# Substitutions in a minibinder against a DUF4440 protein

The target was a DUF4440 domain-containing protein from Bacteroidota.

Target sequence: MKTAIFSSFLFLLSYNIHAQNRQDIDTNIVKTIEGTIGETYKIISGERGKNRNWEAFRQLFTPDAQISVLVHDTTGRGIVKTYTLEEFVRIGMKYYEEDGFIEYPLKTIIHEYNGIANVFQSYYAKELDIEEEGVNSLQLIFDGERWWITSILWTSNMNGVELPKKYKK

Starting minibinder, the first parent: MSSKKATVIPLDDNGRRALIILITSDGERYEMDVYLRELGDYILVARPLNAKKNKQTAYPIIERDGKKYIEIPFKGEEFEVEIPIR

Modelled complex:
């Protein structure tokens, strides 16, 4: 894995392009729950064919974070797929970069206590011409210096169950 | 239960969009223009509309002879669909 070289090139005095690397997150962003979660949307979103900063994305999560989706089969039963962080990054490289992907939050509900938080955040997303709305359910921890995402579980309205009005705005 | 084979016509280079043609036992022809995505041991089959009308269903992957298939129940029959995703 390539180690990023932080912020040392704000001055650009040398014009040494070999020293420039902006793959690490801005640590001020992870001082808040909102900043940490917002950065996920910012990184994952982008035009078709545009590389995302997956190293910064990884740095938002604990190393053993779980990223899960609930979908539905022909009988209406729920099917859960859980990814490791690395597996999810590979999904993003394969689908989101090739197809284009836009995701942004609609409404956010946060509960916080003593360095843990859960977040129930509705979203809009588009990939190719498939549009969806859904909810990201997140767990986070504060380690004394910053927030980390430990899990995301999401599901969408693509089984025909529309977002209730209270989550739309 | 014996499955009928569907006709699958890829509509893009990656096989992530396809036309699935089903011919029922009474001879009627049905066409489905869908997006396909792998999700673990499932294929997600989605009809592209908009966020409020999109339909997506997960189907278990059946692997046979190095190829991937799903079974789509339709009008009381079962159809085998070979997955064209590259």
């Amino acid at each position: 894995m390539k180690t990023a070289i932080f912020s040392s090139f704000l001055f650009l005095l040398s014009y040494n392009i070999h020293a420039q690397n902006r793959q690490d997150i801005d640590t001020n962003i992870v001082k808040t729950i909102e900043g940490t979660i917002g950065e996920t949307y910012k990184i994952i979103s982008g035009e078709r064919g545009k590389n995302r900063n997956w190293e910064a994305f990884r740095q938002l999560f604990t190393p053993d974070a779980q990223i899960s989706v609930l979908v539905h089969d022909t009988t209406g039963r729920g099917i859960v797929k859980t990814y490791t962080l690395e597996e999810f990054v590979r999904i993003g490289m394969k689908y989101y970069e090739e197809d284009g992907f836009i995701e942004y939050p609609l409404k956010t509900i946060i509960h916080e206590y003593n360095g843990i938080a859960n977040v129930f955040q509705s979203y809009y997303a588009k990939e190719l011409d498939i549009e969806e709305e859904g909810v990201n359910s997140l767990q986070l921890i504060f380690d004394g210096e910053r927030w980390w995402i430990t899990s995301i579980l999401w599901t969408s309205n693509m089984n025909g169950v529309e977002l209730p009005k209270k989550y739309k705005k | 239960m014996s499955s009928k084979k569907a006709t699958v016509i890829p509509l893009d280079d990656n096989g992530r969009r396809a036309l699935i043609i089903l011919i029922t036992s009474d001879g009627e022809r049905y066409e489905m223009d869908v997006y396909l995505r792998e999700l673990g041991d499932y294929i997600l089959v989605a009809r592209p509309l908009n966020a409020k009308k999109n339909k997506q269903t997960a189907y278990p992957i059946i692997e046979r002879d190095g190829k991937k298939y799903i079974e789509i129940p339709f009008k009381g029959e079962e159809f085998e669909v070979e997955i064209p995703i590259r």

All structures and binding changes here came from a computational assessment of predicted interfaces, not from measurement.

## 1. E38K

The E38K mutant ranked about level with the parent. Both side chains only grazed target Y95, which may explain why reversing the charge mattered little, although binder R16 lost a hydrogen bond to the target's K94 backbone.

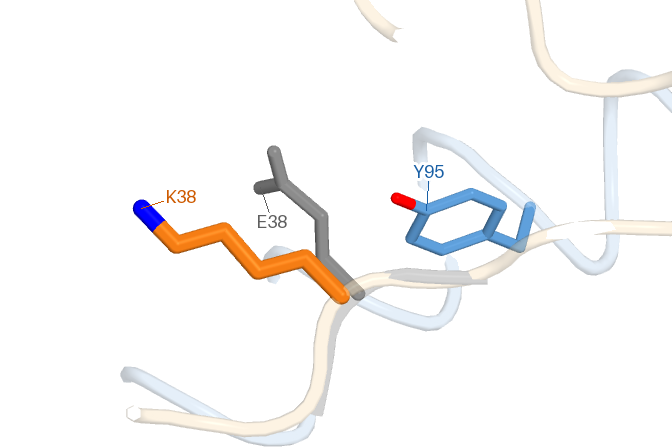
E38K beside target Y95, with the old side chain gray, the new one orange and the target blue. Only one of the repeated predictions is pictured each time, with dashes for its possible hydrogen bonds; a bond that most other predictions lack is treated as absent in the text.

## 2. L39I, Q56P, T57V

Predicted binding was far weaker with L39I, Q56P and T57V, and the binder could not be placed reliably. In the parent, loop residue L39 lay against target V69, V71, K81 and Y83, while Q56 shared a backbone hydrogen bond with target M158. Proline lacks an amide hydrogen and suits strands poorly, making Q56P a plausible but unisolated cause.

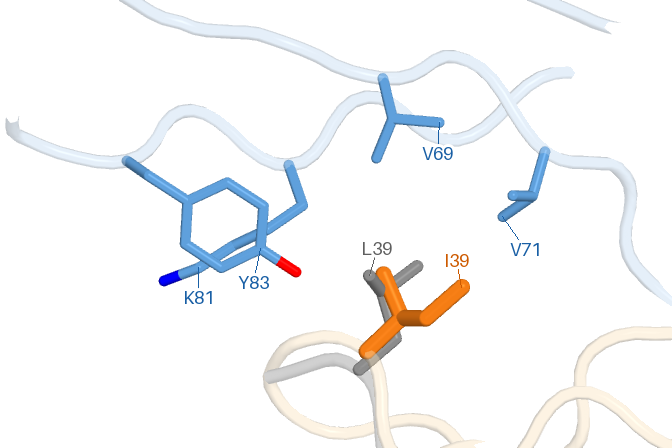
L39I with target V69, V71, K81 and Y83.

## 3. L39F, A51E

Combining L39F with A51E left the modelled interaction essentially unchanged. Phenylalanine kept leucine's contacts with target V69, V71 and K81, though not Y83, suggesting room for a larger hydrophobic group. Binder position 51 had no lasting contact either way.

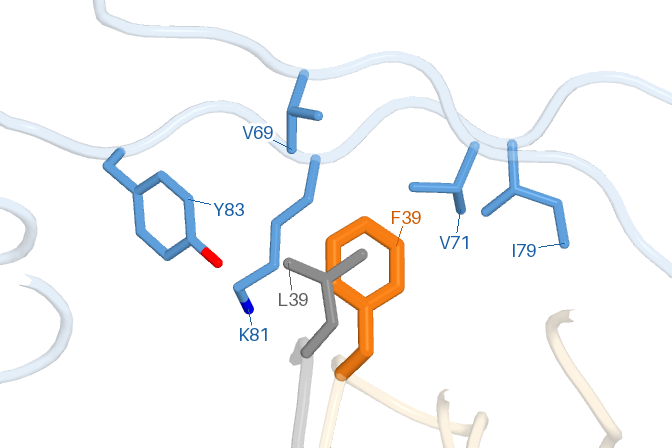
L39F among target V69, V71, I79, K81 and Y83.

## 4. L44S

L44S was predicted to destabilize the complex. Leucine had reached from a binder strand to target V71, whereas serine found no steady partner. A short polar side chain probably could not cover that hydrophobic spot.

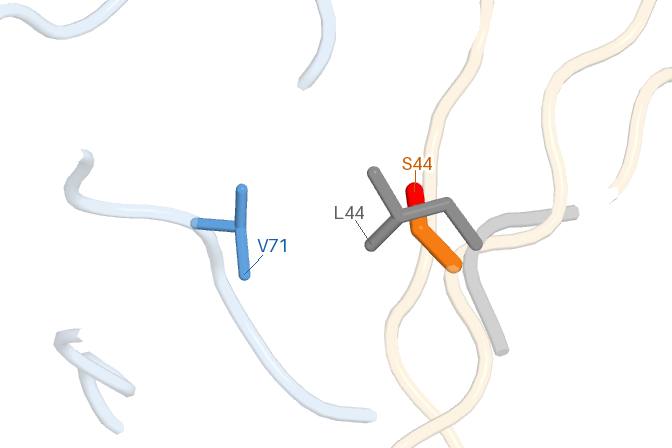
L44S near target V71.

## 5. Y59A

Y59A made no appreciable difference to predicted binding. The ring's contact with target T74 disappeared, but binder T57 gained a hydrogen bond to the T74 backbone, perhaps compensating.

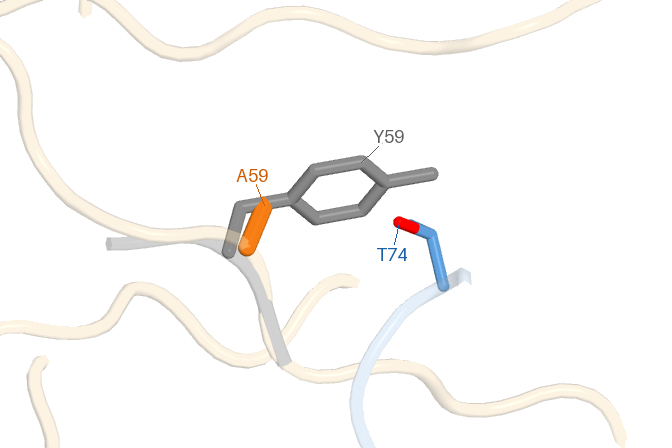
Y59A near target T74.

## 6. N14P

With N14P, the ranking held steady. Asparagine and proline alike only brushed target E98, so this binder loop position seemed to contribute little.

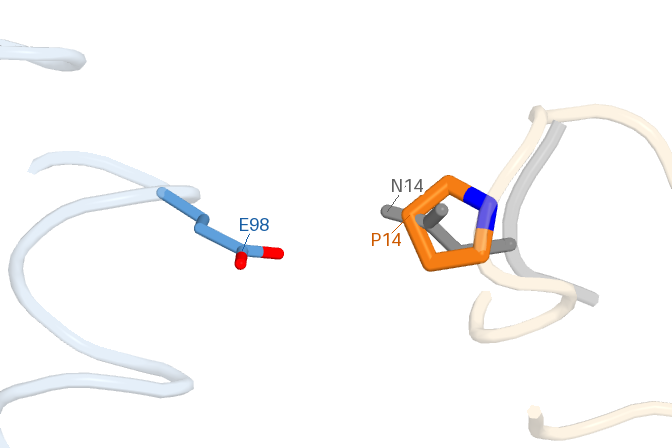
N14P beside target E98.

## 7. K52R

The K52R substitution was also predicted to be neutral. Lysine, in a binder loop, had skimmed target E162, and arginine made no persistent contact, so there was apparently little to lose.

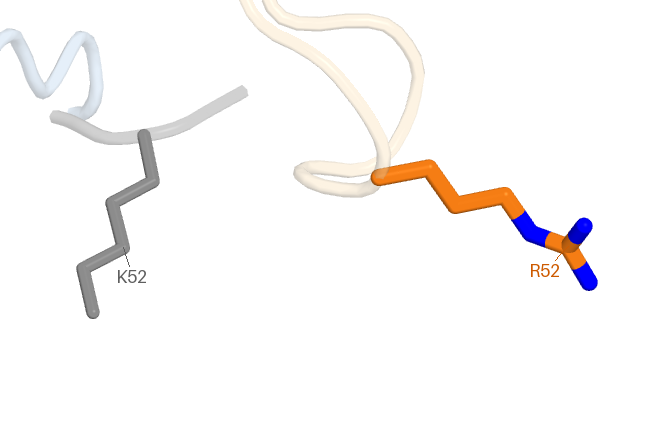
K52R, with the old binder overlaid on the new pose and no target residue close enough to draw.

## 8. K55R, T57I

The mutant carrying K55R and T57I ranked better and became the parent. Isoleucine rested against target D73 and T74, as threonine had. On the same binder strand, arginine extended a light contact with target M158 to N159 and G160. Broader surface coverage may have helped, but neither substitution could be credited alone.

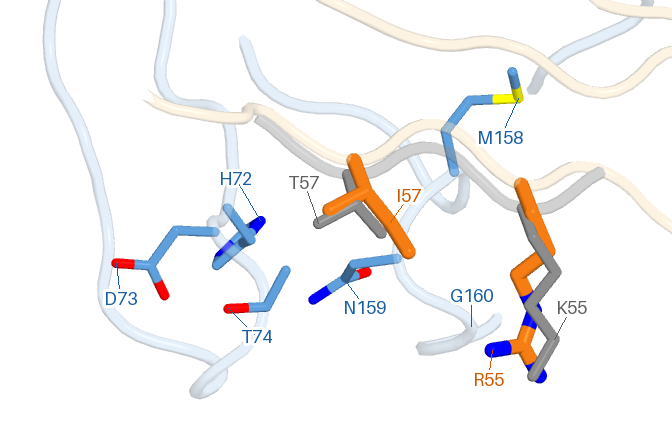
T57I and K55R with target H72, D73, T74, M158, N159 and G160.

## 9. Y35F, R55K

The modelled interaction got weaker with Y35F and R55K. On its binder strand, F35 still lay against target L128, D129 and I130, but lacked the hydroxyl that had hydrogen-bonded to D129. That loss could have mattered, as could lysine's narrower reach, which extended only to target M158.

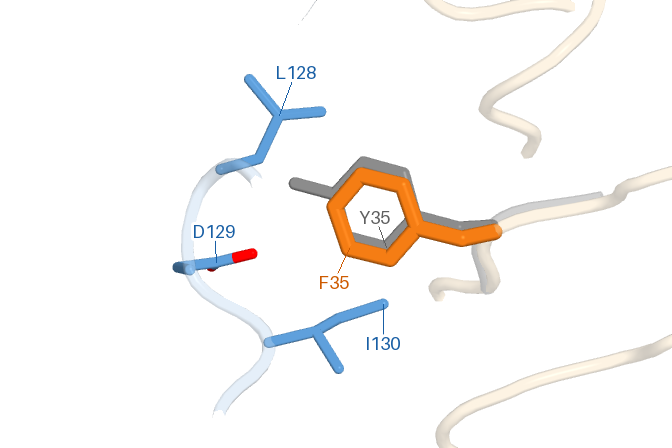
Y35F with target L128, D129 and I130.

## 10. A51Y, R55Y, Q56F

Together, A51Y, R55Y and Q56F ranked worse than the parent. Binder Y55 settled against target M158 and N159, and F56 added target I130 while keeping its backbone bond to M158. Binder Y51 had no stable partner. These fuller contacts did not explain the decline.

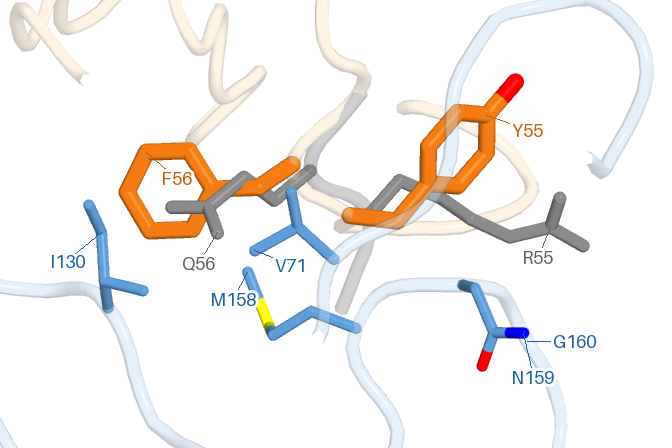
Q56F and R55Y with target V71, I130, M158, N159 and G160.

## 11. R16A, L39P, A46P

R16A, L39P and A46P were predicted to destabilize the complex greatly, leaving no trustworthy binding geometry. Alanine could not replace binder R16's salt bridges to target E98 and D99. The prolines might also have distorted the binder loop facing target V71 and K81 and the strand near target I130, but these effects could not be separated.

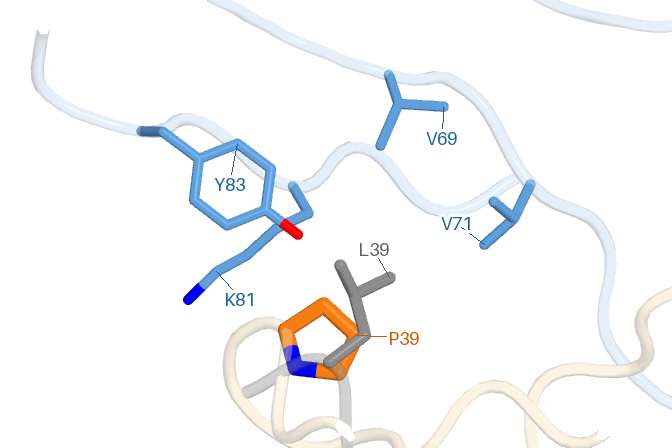
L39P with target V69, V71, K81 and Y83.

## 12. N54D, I57T, Y59F

Predicted binding stayed about the same with N54D, I57T and Y59F. Binder D54 remained peripheral, T57 still met target D73 and T74, and F59 still met T74. Binder R55 gained hydrogen bonds to target E131, N157 and M158, so either isoleucine was dispensable or its loss was offset.

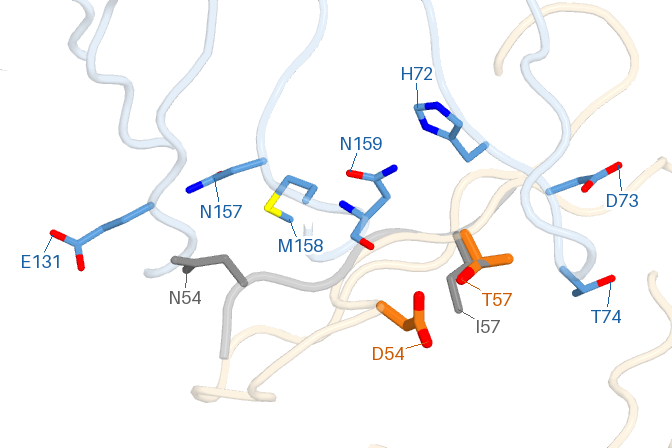
I57T and N54D with target H72, D73, T74, E131, N157, M158 and N159.

## 13. E38D, N54F, I83V

E38D, N54F and I83V strengthened the modelled interaction, and all were carried forward. Where asparagine had made only glancing contacts, binder F54 lay against target D129 and I130. Binder D38 stayed marginal, and V83 had no steady contact.

Elsewhere, binder K53 gained a salt bridge to target E162, and R55 settled onto target N159. Binder L39 traded its packing against target V71 and K81 for a backbone hydrogen bond to K81. A ring covering hydrophobic I130 was an attractive explanation, though N54F was never tried alone.

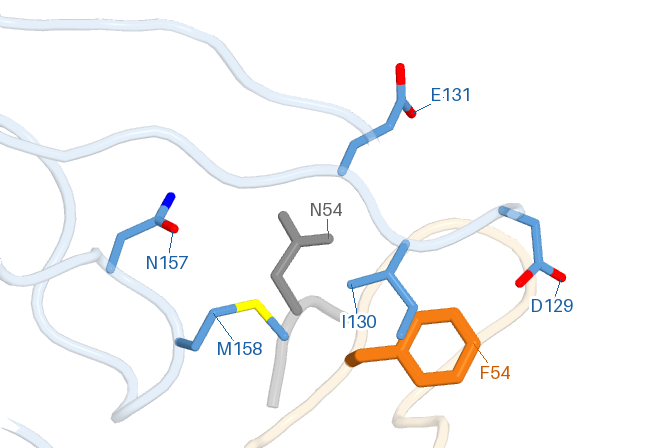
N54F with target D129, I130, E131, N157 and M158.

## 14. R16N, F54Y

Against this new parent, R16N with F54Y gave weaker predicted binding. In its binder loop, neutral N16 still touched target Y95 but lost the salt bridges to E98 and D99. Binder Y54 left target D129 and I130 for N159, and binder K53 lost its salt bridge. Either substitution could have been responsible.

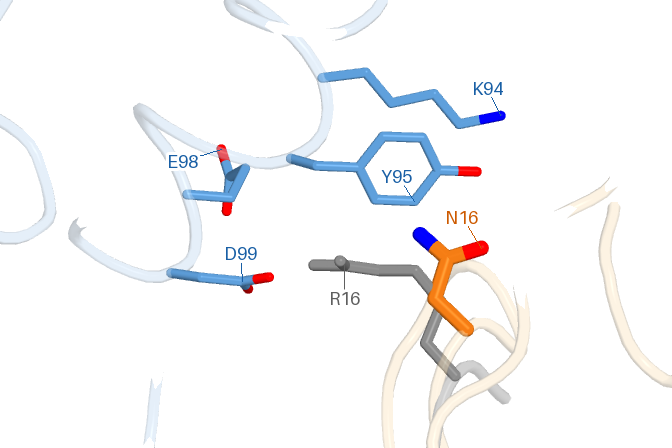
R16N with target K94, Y95, E98 and D99.

## 15. P48R

P48R was predicted to stabilize the complex, and this mutant became the parent. Proline at this strand position had made no sustained contact, whereas arginine formed a salt bridge with target D129. As the only substitution, it accounted for the gain, probably by bringing a positive charge within reach of the carboxylate.

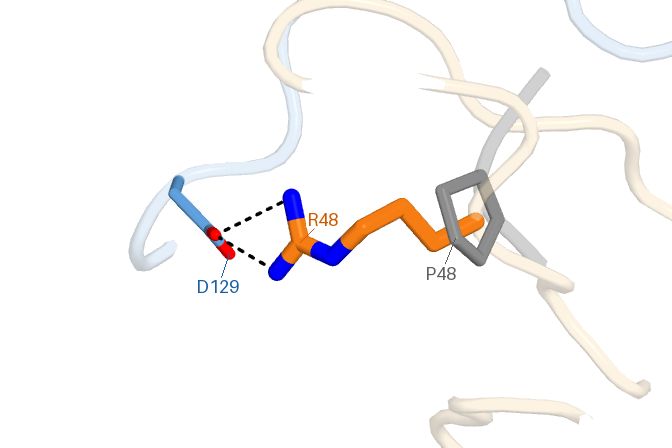
P48R beside target D129.

## 16. Y35F, A46Y, R55M

A mutant with Y35F, A46Y and R55M ranked alongside the parent and was not kept. Binder F35 again lost the hydrogen bond to target D129. Meanwhile, Y46 leaned on target I130 and M158, which alanine had hardly reached, and M55 covered target N159 and G160. Added packing may have balanced the missing bond.

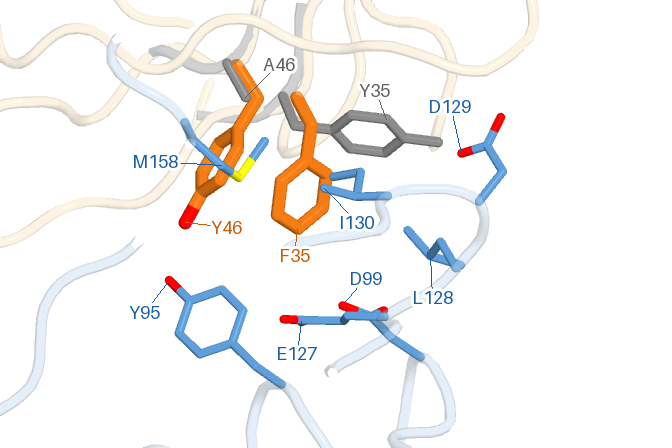
Y35F and A46Y with target Y95, D99, E127, L128, D129, I130 and M158.

## 17. R16N, R48A, I57T

R16N, R48A and I57T together weakened predicted binding. Binder position 16 lost its salt bridges to target E98 and D99, and position 48 its bridge to target D129. Since T57 preserved the contacts with target D73 and T74, the missing charges were the likelier cause.

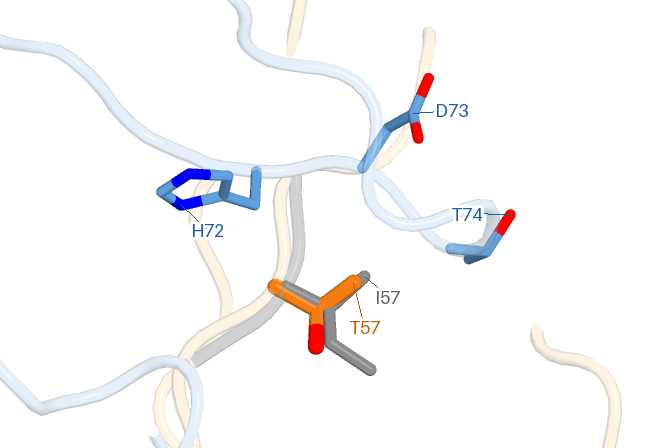
I57T with target H72, D73 and T74.

## 18. D33L

The D33L mutant ranked worse. Neither aspartate nor leucine at this binder strand position touched the target consistently, so the contacts left the result unexplained.

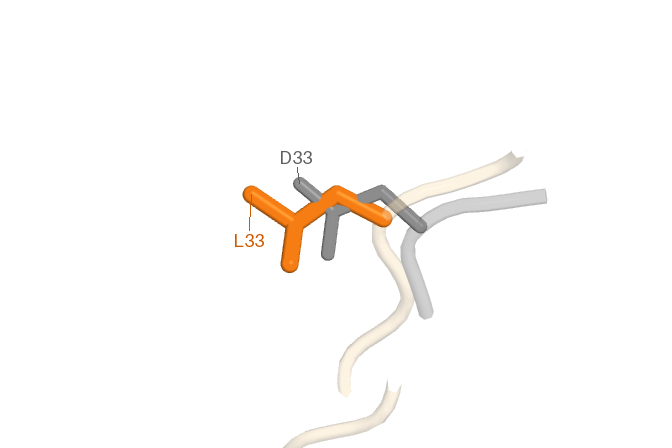
D33L, with no target residue near enough to draw.

## The final design and what the target favors

The best design was mutant 15, carrying E38D, P48R, N54F, K55R, T57I and I83V. It ranked far better than the start, and its interface was predicted with confidence.

Final sequence: MSSKKATVIPLDDNGRRALIILITSDGERYEMDVYLRDLGDYILVARRLNAKKFRQIAYPIIERDGKKYIEIPFKGEEFEVEVPIR

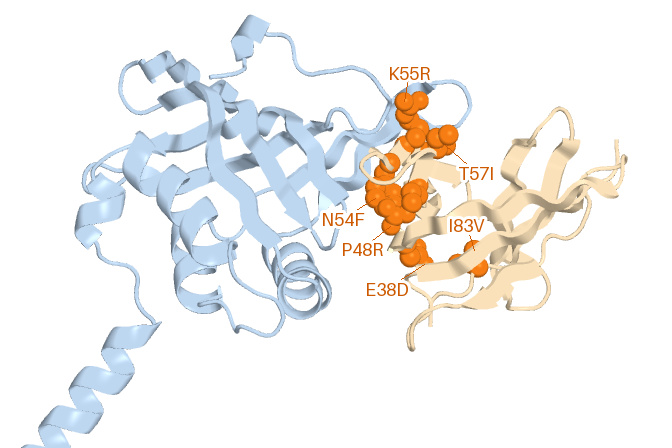
The final complex, with the target pale blue, the binder pale orange and side chains that differ from the start as orange spheres.

The predictions favored long, positive binder side chains facing the target's acidic residues: R16 with E98 and D99, R37 with E127, R48 with D129, and K53 with E162. Only R48's benefit was isolated, and positions 37 and 53 were never varied.

They also favored hydrophobic cover, from binder L44 on target V71 and probably F54 on target I130, with binder Y35 offering both a ring and a hydroxyl near target D129. Backbone hydrogen bonds tied binder Q56 and A58 to target M158 and H72, respectively. Binder positions 14, 38, 52 and 59 tolerated the substitutions tried.

The models argued against a small polar residue at binder position 44 and leucine at 33. Less directly, they argued against removing the charges at 16 and 48 or introducing proline into interface strands. Extra aromatic contact did not guarantee stronger predicted binding.